Designing a minibinder against an archaeal HTH asnC-type domain-containing protein

Target sequence: MDEINIDELDQDILRMLMEDASMSYETIAKAVGTSVGTVHNRIKRLKEDKIIERIIPEVDAKKIGYDICALIDIRIKGGHLEELQKKYSNHKNVCSIYDITGEYDTTFVAKFRNTEELNKFIKELAGQKYVLRTSTKLVLNVIKECFVPKI

Starting binder, 78 residues: SDDDPNSLDPNELVLFHMKIVMNMEGKEIVYEKKVPAYKNSPEWNQMFDIFTGYVKIALKAQREGLEVKSLTQELEKL

Structure prediction before any mutation:
Amino acid sequence: MDEINIDELDQDILRMLMEDASMSYETIAKAVGTSVGTVHNRIKRLKEDKIIERIIPEVDAKKIGYDICALIDIRIKGGHLEELQKKYSNHKNVCSIYDITGEYDTTFVAKFRNTEELNKFIKELAGQKYVLRTSTKLVLNVIKECFVPKI
Amino acid sequence: SDDDPNSLDPNELVLFHMKIVMNMEGKEIVYEKKVPAYKNSPEWNQMFDIFTGYVKIALKAQREGLEVKSLTQELEKL
């Protein structure tokens, strides 16, 4: 069987961890009605299967000095999209990269400490050999930001 | 360097299209420019500096509640 499947117990454990990943396995086991050993084995499998990709803190970027958020759409010459995306995938200011449909080929979500960083970034990006158009939208407020819907 | 044929290739003419849309006091403010593709030309640099100035003014207006007329005057100083 080549499919990765999660059952109701797996989903219950994931829900607990998505609310507070620092929760002890004992607390999780009690809440979902199983043994600590079962919780341990299920979490181990969820990590091995990359359903849990990593455990990291969720940090408010604005409170650590990243006051500027921008959505940047890019139109690029055909055949060069993956190269551009690879170049920026490890860029410190880039938080998300998407393939999209329509007028543009990709969208970056990027965060900056100040307008000087923003200026430098968008100049360098727009100056790339293959970039044909960019559209930069300033995000005035981040109301909600999450990468996985509630399950 | 500047003498690299690839850095001066005329087949790399790129139209940079920049569009900024903001809503302030119930009005849509649109800044849109198309800039021919040579890096570091006066037009290229000016466009990014104007955009950055617009961003600075928009953030200030959000914090302080600037009127649309005052925003236009601040933009004209750029």
């Amino acid at each position: 069987m080549d499919e990765i499947n999660i059952d109701e117990l797996d989903q219950d454990i994931l829900r607990m961890l998505m609310e507070d990943a620092s929760m002890s396995y004992e607390t999780i086991a009690k809440a979902v009605g199983t043994s600590v050993g079962t919780v341990h084995n299920r979490i181990k499998r969820l990590k091995e299967d990359k359903i849990i990709e990593r455990i990291i803190p969720e940090v408010d970027a604005k409170k650590i000095g990243y006051d500027i958020c921008a959505l940047i759409d890019i139109r690029i010459k055909g055949g060069h999209l993956e190269e551009l995306q690879k170049k920026y995938s490890n860029h410190k200011n880039v938080c998300s990269i998407y393939d999209i449909t329509g007028e543009y080929d990709t969208t970056f979500v990027a965060k900056f400490r100040n307008t000087e960083e923003l200026n430098k970034f968008i100049k360098e990006l727009a100056g790339q050999k293959y970039v044909l158009r960019t559209s930069t939208k300033l995000v005035l407020n981040v109301i909600k930001e999450c990468f996985v819907p509630k399950i | 360097s500047d003498d690299d044929p690839n850095s001066l290739d005329p087949n790399e003419l790129v139209l940079f299209h920049m569009k900024i849309v903001m809503n302030m006091e119930g009005k849509e403010i649109v800044y849109e420019k198309k800039v021919p593709a040579y890096k570091n030309s006066p037009e290229w640099n000016q466009m990014f500096d104007i955009f950055t100035g617009y961003v600075k003014i928009a953030l200030k207006a959000q914090r302080e509640g600037l009127e649309v007329k005052s925003l236009t005057q601040e933009l004209e100083k750029l």

All structures and all shifts in binding described here are computed predictions, and none has been checked by experiment.

The first round makes Val55Phe in the binder's helix, where the valine rests against the target's Thr115, Leu118 and Leu138. The prediction is level with the starting design, which remains the parent. The variant cannot be placed reliably on the target, so how the ring would sit is unknown.

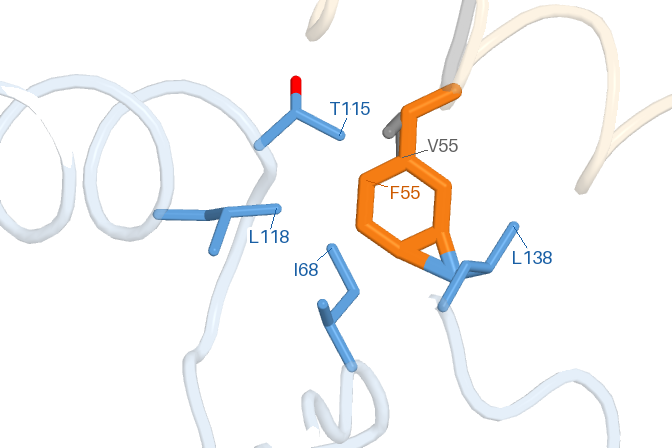
Val55Phe beside target Ile68, Thr115, Leu118 and Leu138, with the old side chain gray, the new one orange and target residues blue. The close-ups each come from a single predicted structure, whose polar contacts are dashed; the description keeps to bonds found in a majority of the models.

Next comes Phe16Pro/Lys39Phe/Ala58Phe/Leu59Val. Phe16 and Ala58 graze the target's Thr134 and Leu138 respectively, Lys39 hydrogen-bonds to its Gly127 backbone, and Leu59 lies against its Ile68 and Leu138. The set is disfavored by the calculation and dropped. Its binding geometry is uncertain; proline, lacking an amide hydrogen, may disturb the strand, but no single change can be blamed.

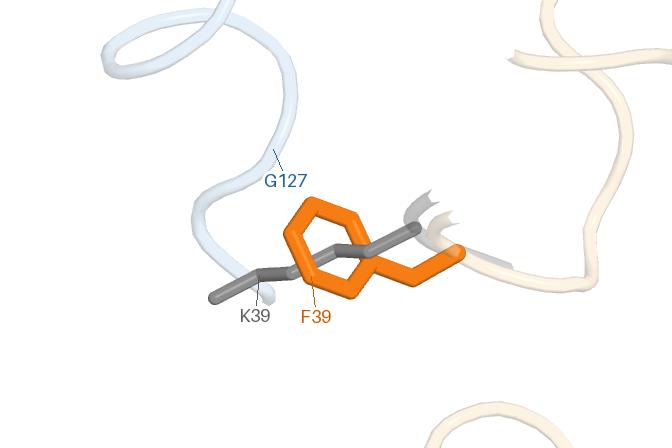
Lys39Phe beside target Gly127.

Val14Thr/Lys19Gly/Asn45Thr/Phe48Asn alters three marginal contacts along with Phe48, whose ring covers the target's Ile122, Lys123 and Ala126. The result is a predicted loss, without a dependable model of the complex. Removing a large nonpolar surface is a plausible cause, though the other changes could contribute.

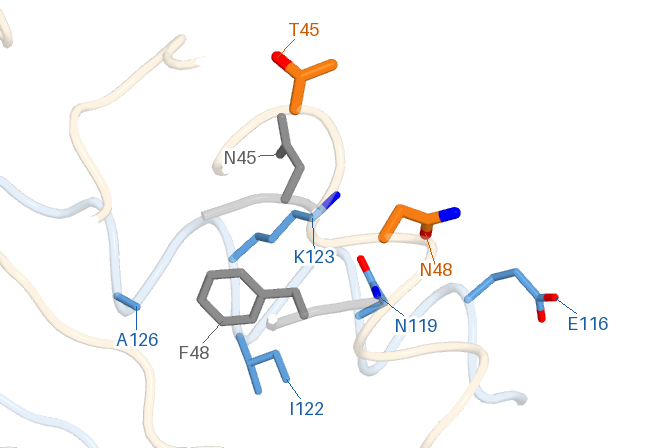
Phe48Asn and Asn45Thr, laid onto the parent's pose, with target Glu116, Asn119, Ile122, Lys123 and Ala126.

Asp49Phe replaces a helix residue that hydrogen-bonds to the target's Asn119. It comes out behind in the prediction and is discarded. The new contacts are unresolved, but a phenyl ring cannot make that bond, which suggests the site prefers a polar partner.

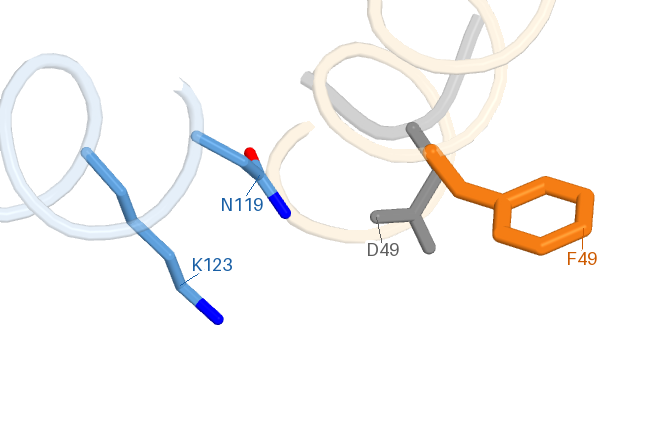
Asp49Phe near target Asn119 and Lys123.

Leu59Val, now alone, shortens the side chain that meets the target's Ile68 and Leu138. The calculation finds little difference, and the parent stands. Valine keeps Ile68 but lets go of Leu138, while binder Arg63 gains a salt bridge to target Asp67. A smaller hydrophobic residue seems adequate here.

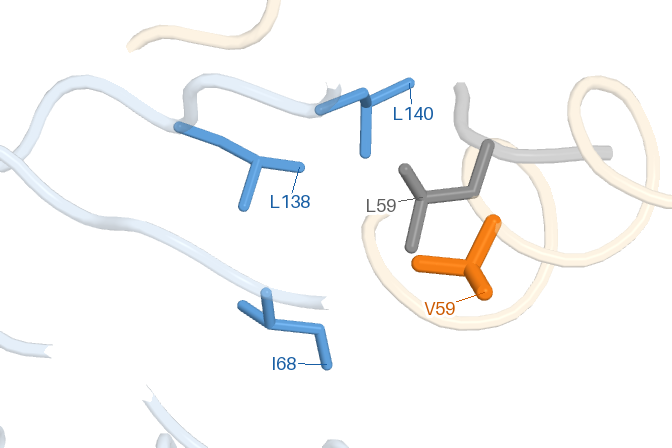
Leu59Val with target Ile68, Leu138 and Leu140.

Leu59Glu puts a charge against the same two target residues. This is a predicted loss, and leucine stays. No trustworthy pose emerges, but the contrast with valine suggests that a carboxylate is costly to bury against aliphatic side chains.

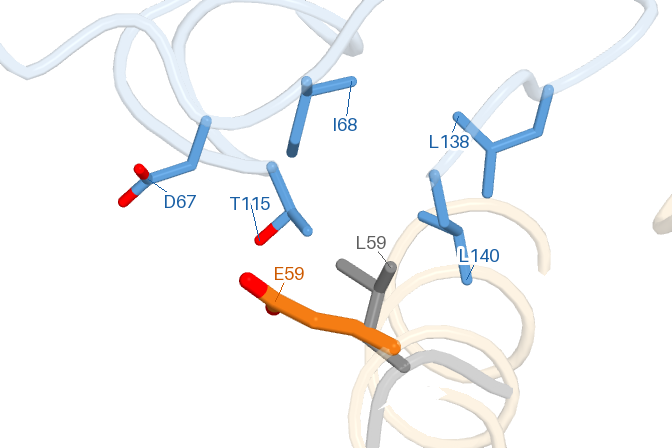
Leu59Glu among target Asp67, Ile68, Thr115, Leu138 and Leu140.

Gln73Arg changes a residue in the binder's third strand that has no consistent contact with the target. It is favored by the calculation and becomes the parent. The binder shifts: Arg73 hydrogen-bonds to target Thr134 and Thr136 and pairs backbones with the latter, binder Leu71 pairs with target Leu138, and binder Val68 meets target Leu140. Binder His17 gives up its backbone pairing with target Thr134, and hydrogen bonds from binder Phe48 and Gln62 to target Asn119 and Asn141 also go. The likely benefit is that the third strand now lies along the target's strand, as in a shared sheet.

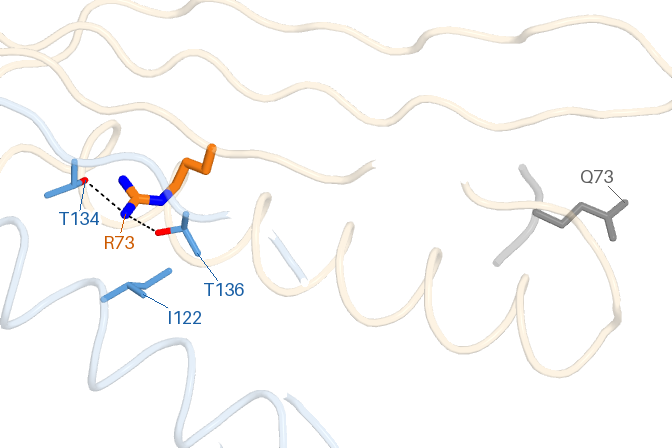
Gln73Arg, with the old binder laid onto the new pose, beside target Ile122, Thr134 and Thr136.

Gln62Ser shortens a helix residue that touches the target's Leu140 and hydrogen-bonds to its backbone. The variant comes out behind in the prediction and is set aside. Its placement is uncertain, but serine is probably too short to do the same work.

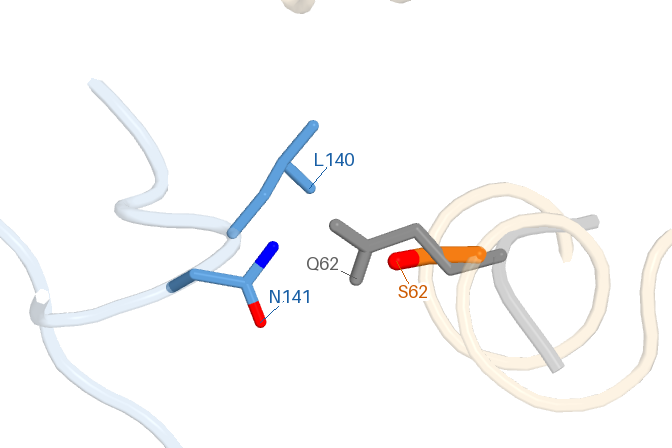
Gln62Ser near target Leu140 and Asn141.

Lys77Leu alters the end of the third strand, where lysine hydrogen-bonds to the target's Lys129 backbone and both touches and pairs with its Leu132. Predicted binding is essentially unchanged, so lysine stays. Leucine loses the Lys129 bond but keeps both interactions with Leu132, which may matter more.

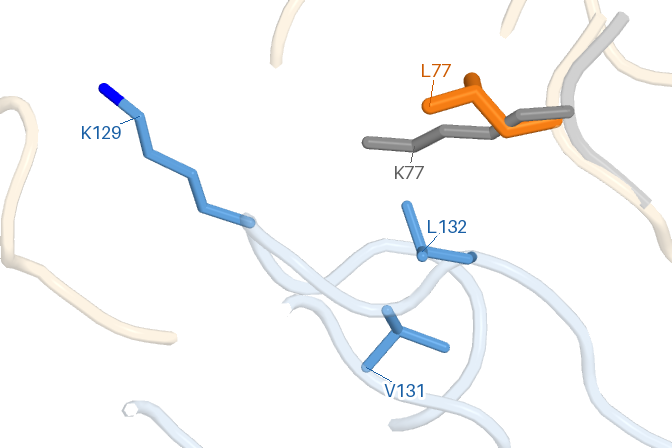
Lys77Leu with target Lys129, Val131 and Leu132.

Glu74Leu removes a salt bridge to the target's Arg133 from a residue that also touches its Ser135. The calculation is indifferent, and the parent is retained. Leucine leans against Arg133 instead, perhaps offsetting the lost charge pair, while binder Thr52 loses its close fit with target Asn119.

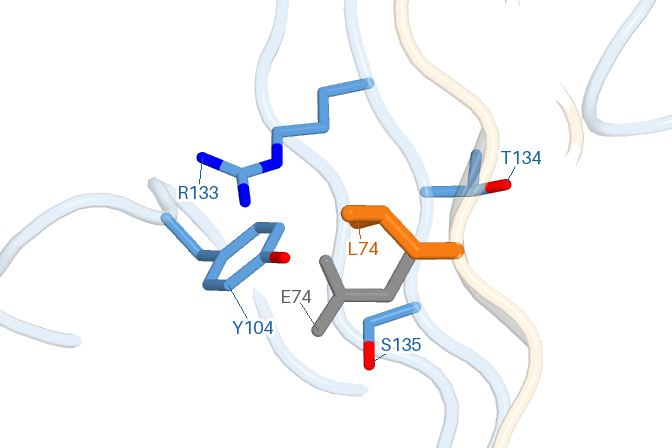
Glu74Leu with target Tyr104, Arg133, Thr134 and Ser135.

Asp9Pro/Asn23Lys/Gln46Gly/Leu66Lys changes four residues, none in regular contact with the target. It gives a large predicted gain and is carried forward. The new residues also stay clear of the target. Binder Lys77 gains hydrogen bonds to the backbone of target Gln128 and Val131 but loses its side-chain contact with Leu132, and binder Thr52 loses interactions with target Thr115 and Asn119. These exchanges do not explain the gain. An effect on the binder's own shape is possible, but cannot be traced to one change.

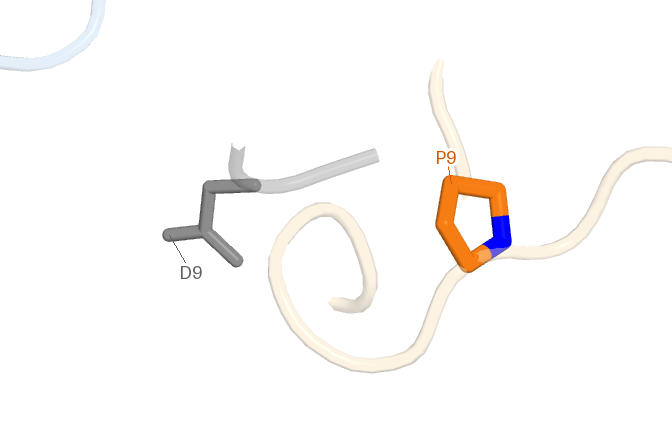
Asp9Pro, with the old binder laid onto the new pose and no target residue near enough to draw.

Lys56Glu reverses the charge of a helix residue lying against the target's Thr115. It comes out ahead in the prediction and is the new parent. Glutamate keeps the contact and adds a hydrogen bond to Thr115, which may help seat the helix. Elsewhere, binder Thr52 meets target Leu118, and the backbones of binder Pro5 and Phe48 bond to target Lys129 and Asn119 respectively.

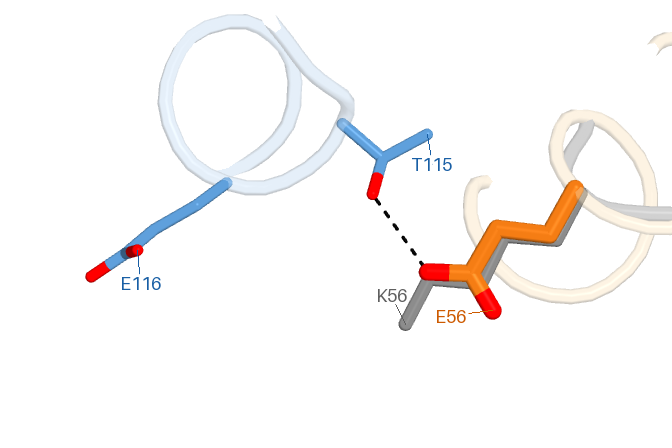
Lys56Glu beside target Thr115 and Glu116.

Asn45Asp/Phe48Gln/Leu59Met/Lys77Phe follows. Asn45 hydrogen-bonds to the target's Lys123, Phe48 covers the patch around its Ile122, Leu59 touches its Ile68, and Lys77 bonds to its backbone. The calculation disfavors the combination, and it is dropped. Asp45 and Gln48 merely touch Lys123, Met59 keeps Ile68, and Phe77 trades the bonds to Gln128 and Val131 for contact with Ala126 and Leu132. Binder Lys39 and Asn40 gain bonds near target Gly127, while binder Pro5 and Asn6 lose theirs to the target. Uncovering Ile122 and loosening that early loop could both be costly.

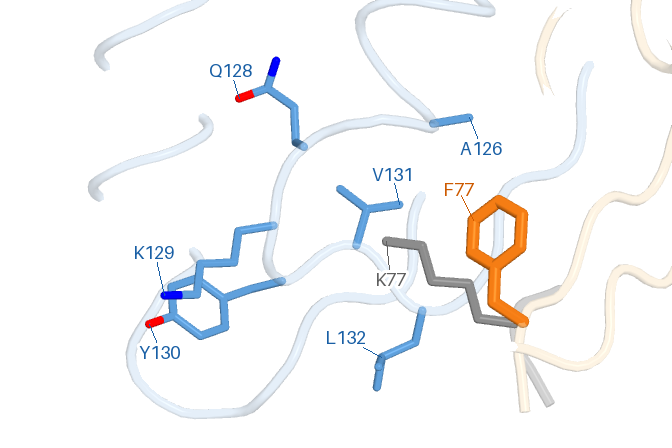
Lys77Phe with target Ala126, Gln128, Lys129, Tyr130, Val131 and Leu132.

In Asn6Glu/Phe48Glu/Ala58Arg/Glu74Lys, Phe48 is joined by Asn6, which bonds to the target's Glu83 and Lys129; Ala58, which brushes its Leu138; and Glu74, which bonds to its Tyr104, Ser135 and Arg133. A large predicted loss leaves the parent in place. The complex cannot be modelled with assurance. Like charges would probably meet at target Glu83 and Arg133, and a carboxylate would face a nonpolar patch, but these effects cannot be separated.

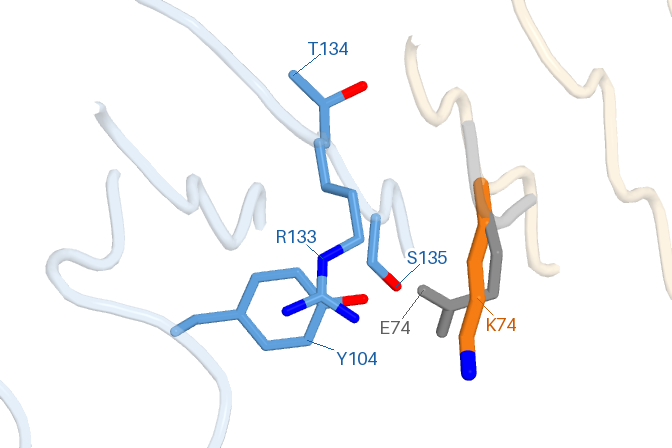
Glu74Lys with target Tyr104, Arg133, Thr134 and Ser135.

Arg73Gln restores the original residue where, in this parent, arginine's only steady contact is backbone pairing with the target's Thr136. The reversal comes out behind in the prediction, so arginine stays. Glutamine keeps the pairing, but binder Pro5 and Leu8 lose contact with target Lys129, and binder Glu74 loses its bond to target Tyr104. Arginine may act indirectly, since contacts at its own position do not explain the difference.

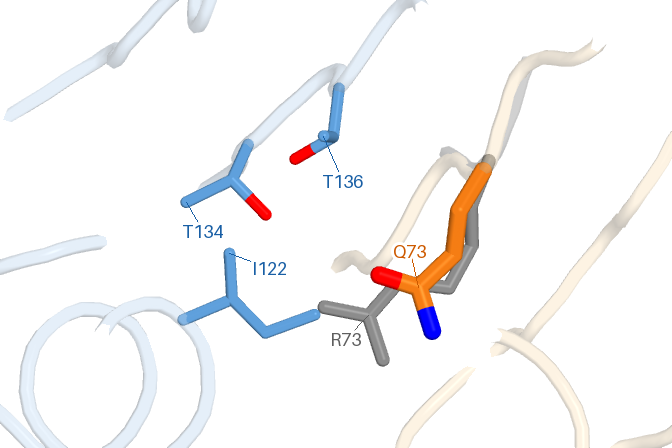
Arg73Gln beside target Ile122, Thr134 and Thr136.

Asp49Glu/Lys69Met/Thr72Gln/Lys77Trp alters residues that meet, in order, the target's Asn119, Leu140 (faintly), Lys137 and the backbone from Gln128 to Leu132. It is a predicted loss and is not kept. Glu49 only skims Asn119, Met69 remains marginal, and Gln72 adds a bond to Ser135. Trp77 touches Lys129 and still pairs with Leu132, but forfeits the bonds to Gln128 and Val131. The polar bonds lost may outweigh the one gained.

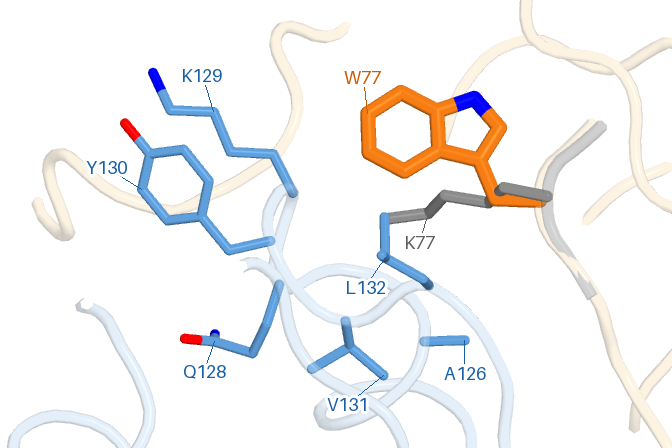
Lys77Trp with target Ala126, Gln128, Lys129, Tyr130, Val131 and Leu132.

Leu8Gln/Phe51Trp/Glu56Asp/Leu75Val spans the interface. Leu8 lies against the target's Gly127 and Lys129, Phe51 against its Ile122 and Thr136, Glu56 bonds to its Thr115, and Leu75 pairs with its Thr134. The set is strongly disfavored by the calculation and dropped. Trp51, Asp56 and Val75 preserve their contacts, but Gln8 comes away, and binder Pro5 and Asn6 lose their bonds to the target. Release of this loop is a likely cause, though which change releases it is unresolved.

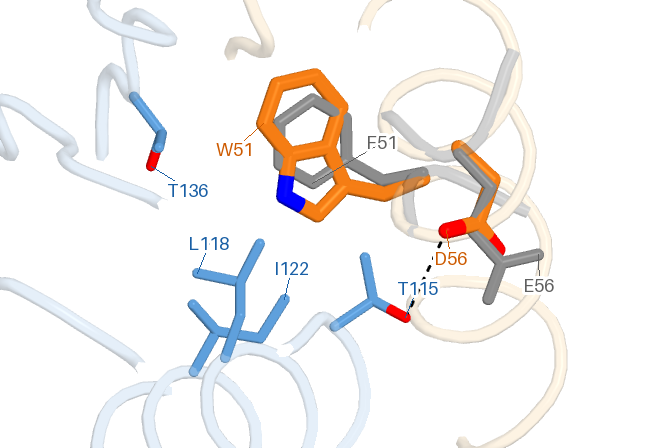
Phe51Trp and Glu56Asp with target Thr115, Leu118, Ile122 and Thr136.

Pro5Glu changes a loop residue whose backbone bonds to the target's Lys129. The prediction is about even, and proline stays. Glutamate keeps the bond, as expected for an interaction made by the main chain.

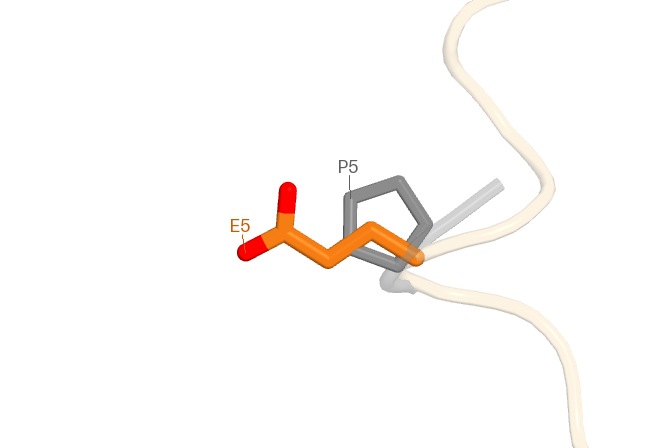
Pro5Glu, with no target residue near enough to draw.

The best design carries Asp9Pro/Asn23Lys/Gln46Gly/Lys56Glu/Leu66Lys/Gln73Arg. It comes out far ahead of the start in the prediction, with a confidently modelled interface.

Final sequence: SDDDPNSLPPNELVLFHMKIVMKMEGKEIVYEKKVPAYKNSPEWNGMFDIFTGYVEIALKAQREGKEVKSLTRELEKL

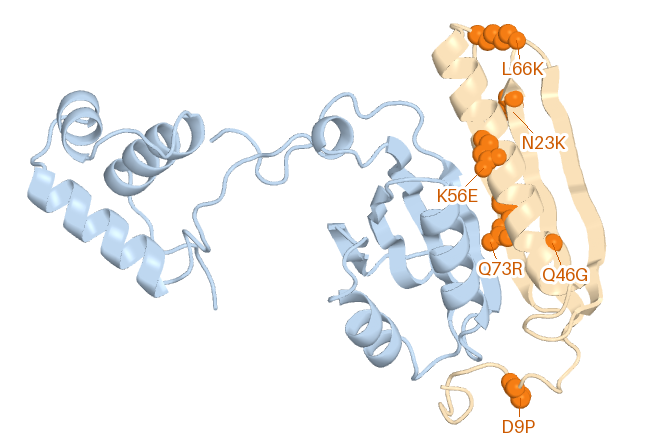
The final complex, with the target pale blue, the binder pale orange and side chains that differ from the start as orange spheres.

The predictions favor a binder that holds this target with a strand, a helix and a loop. Binder residues 71 to 77 pair backbones with target Leu138, Thr136, Thr134 and Leu132. Arginine is preferred to glutamine at binder position 73, while leucine was tolerated at 74 and 77 in an earlier parent.

On the helix, nonpolar Phe48, Phe51, Val55 and Leu59 cover the target's surface around Ile122, Leu118, Leu138 and Ile68. Polar partners border them: binder Asp49 for target Asn119, Glu56 for Thr115, and Gln62 for the Leu140 backbone. In the loop, binder Asn6 and Leu8 hold target Glu83 and the stretch from Gly127 to Tyr130.

The calculations argue against glutamate at binder position 59, phenylalanine at 49 and serine at 62. Polar replacements for Phe48 and Leu8, glutamate at 6 and aromatic residues at 77 also look unpromising, although each was tried only alongside other changes. Positions away from the interface deserve attention too, since changes there together give a large predicted gain.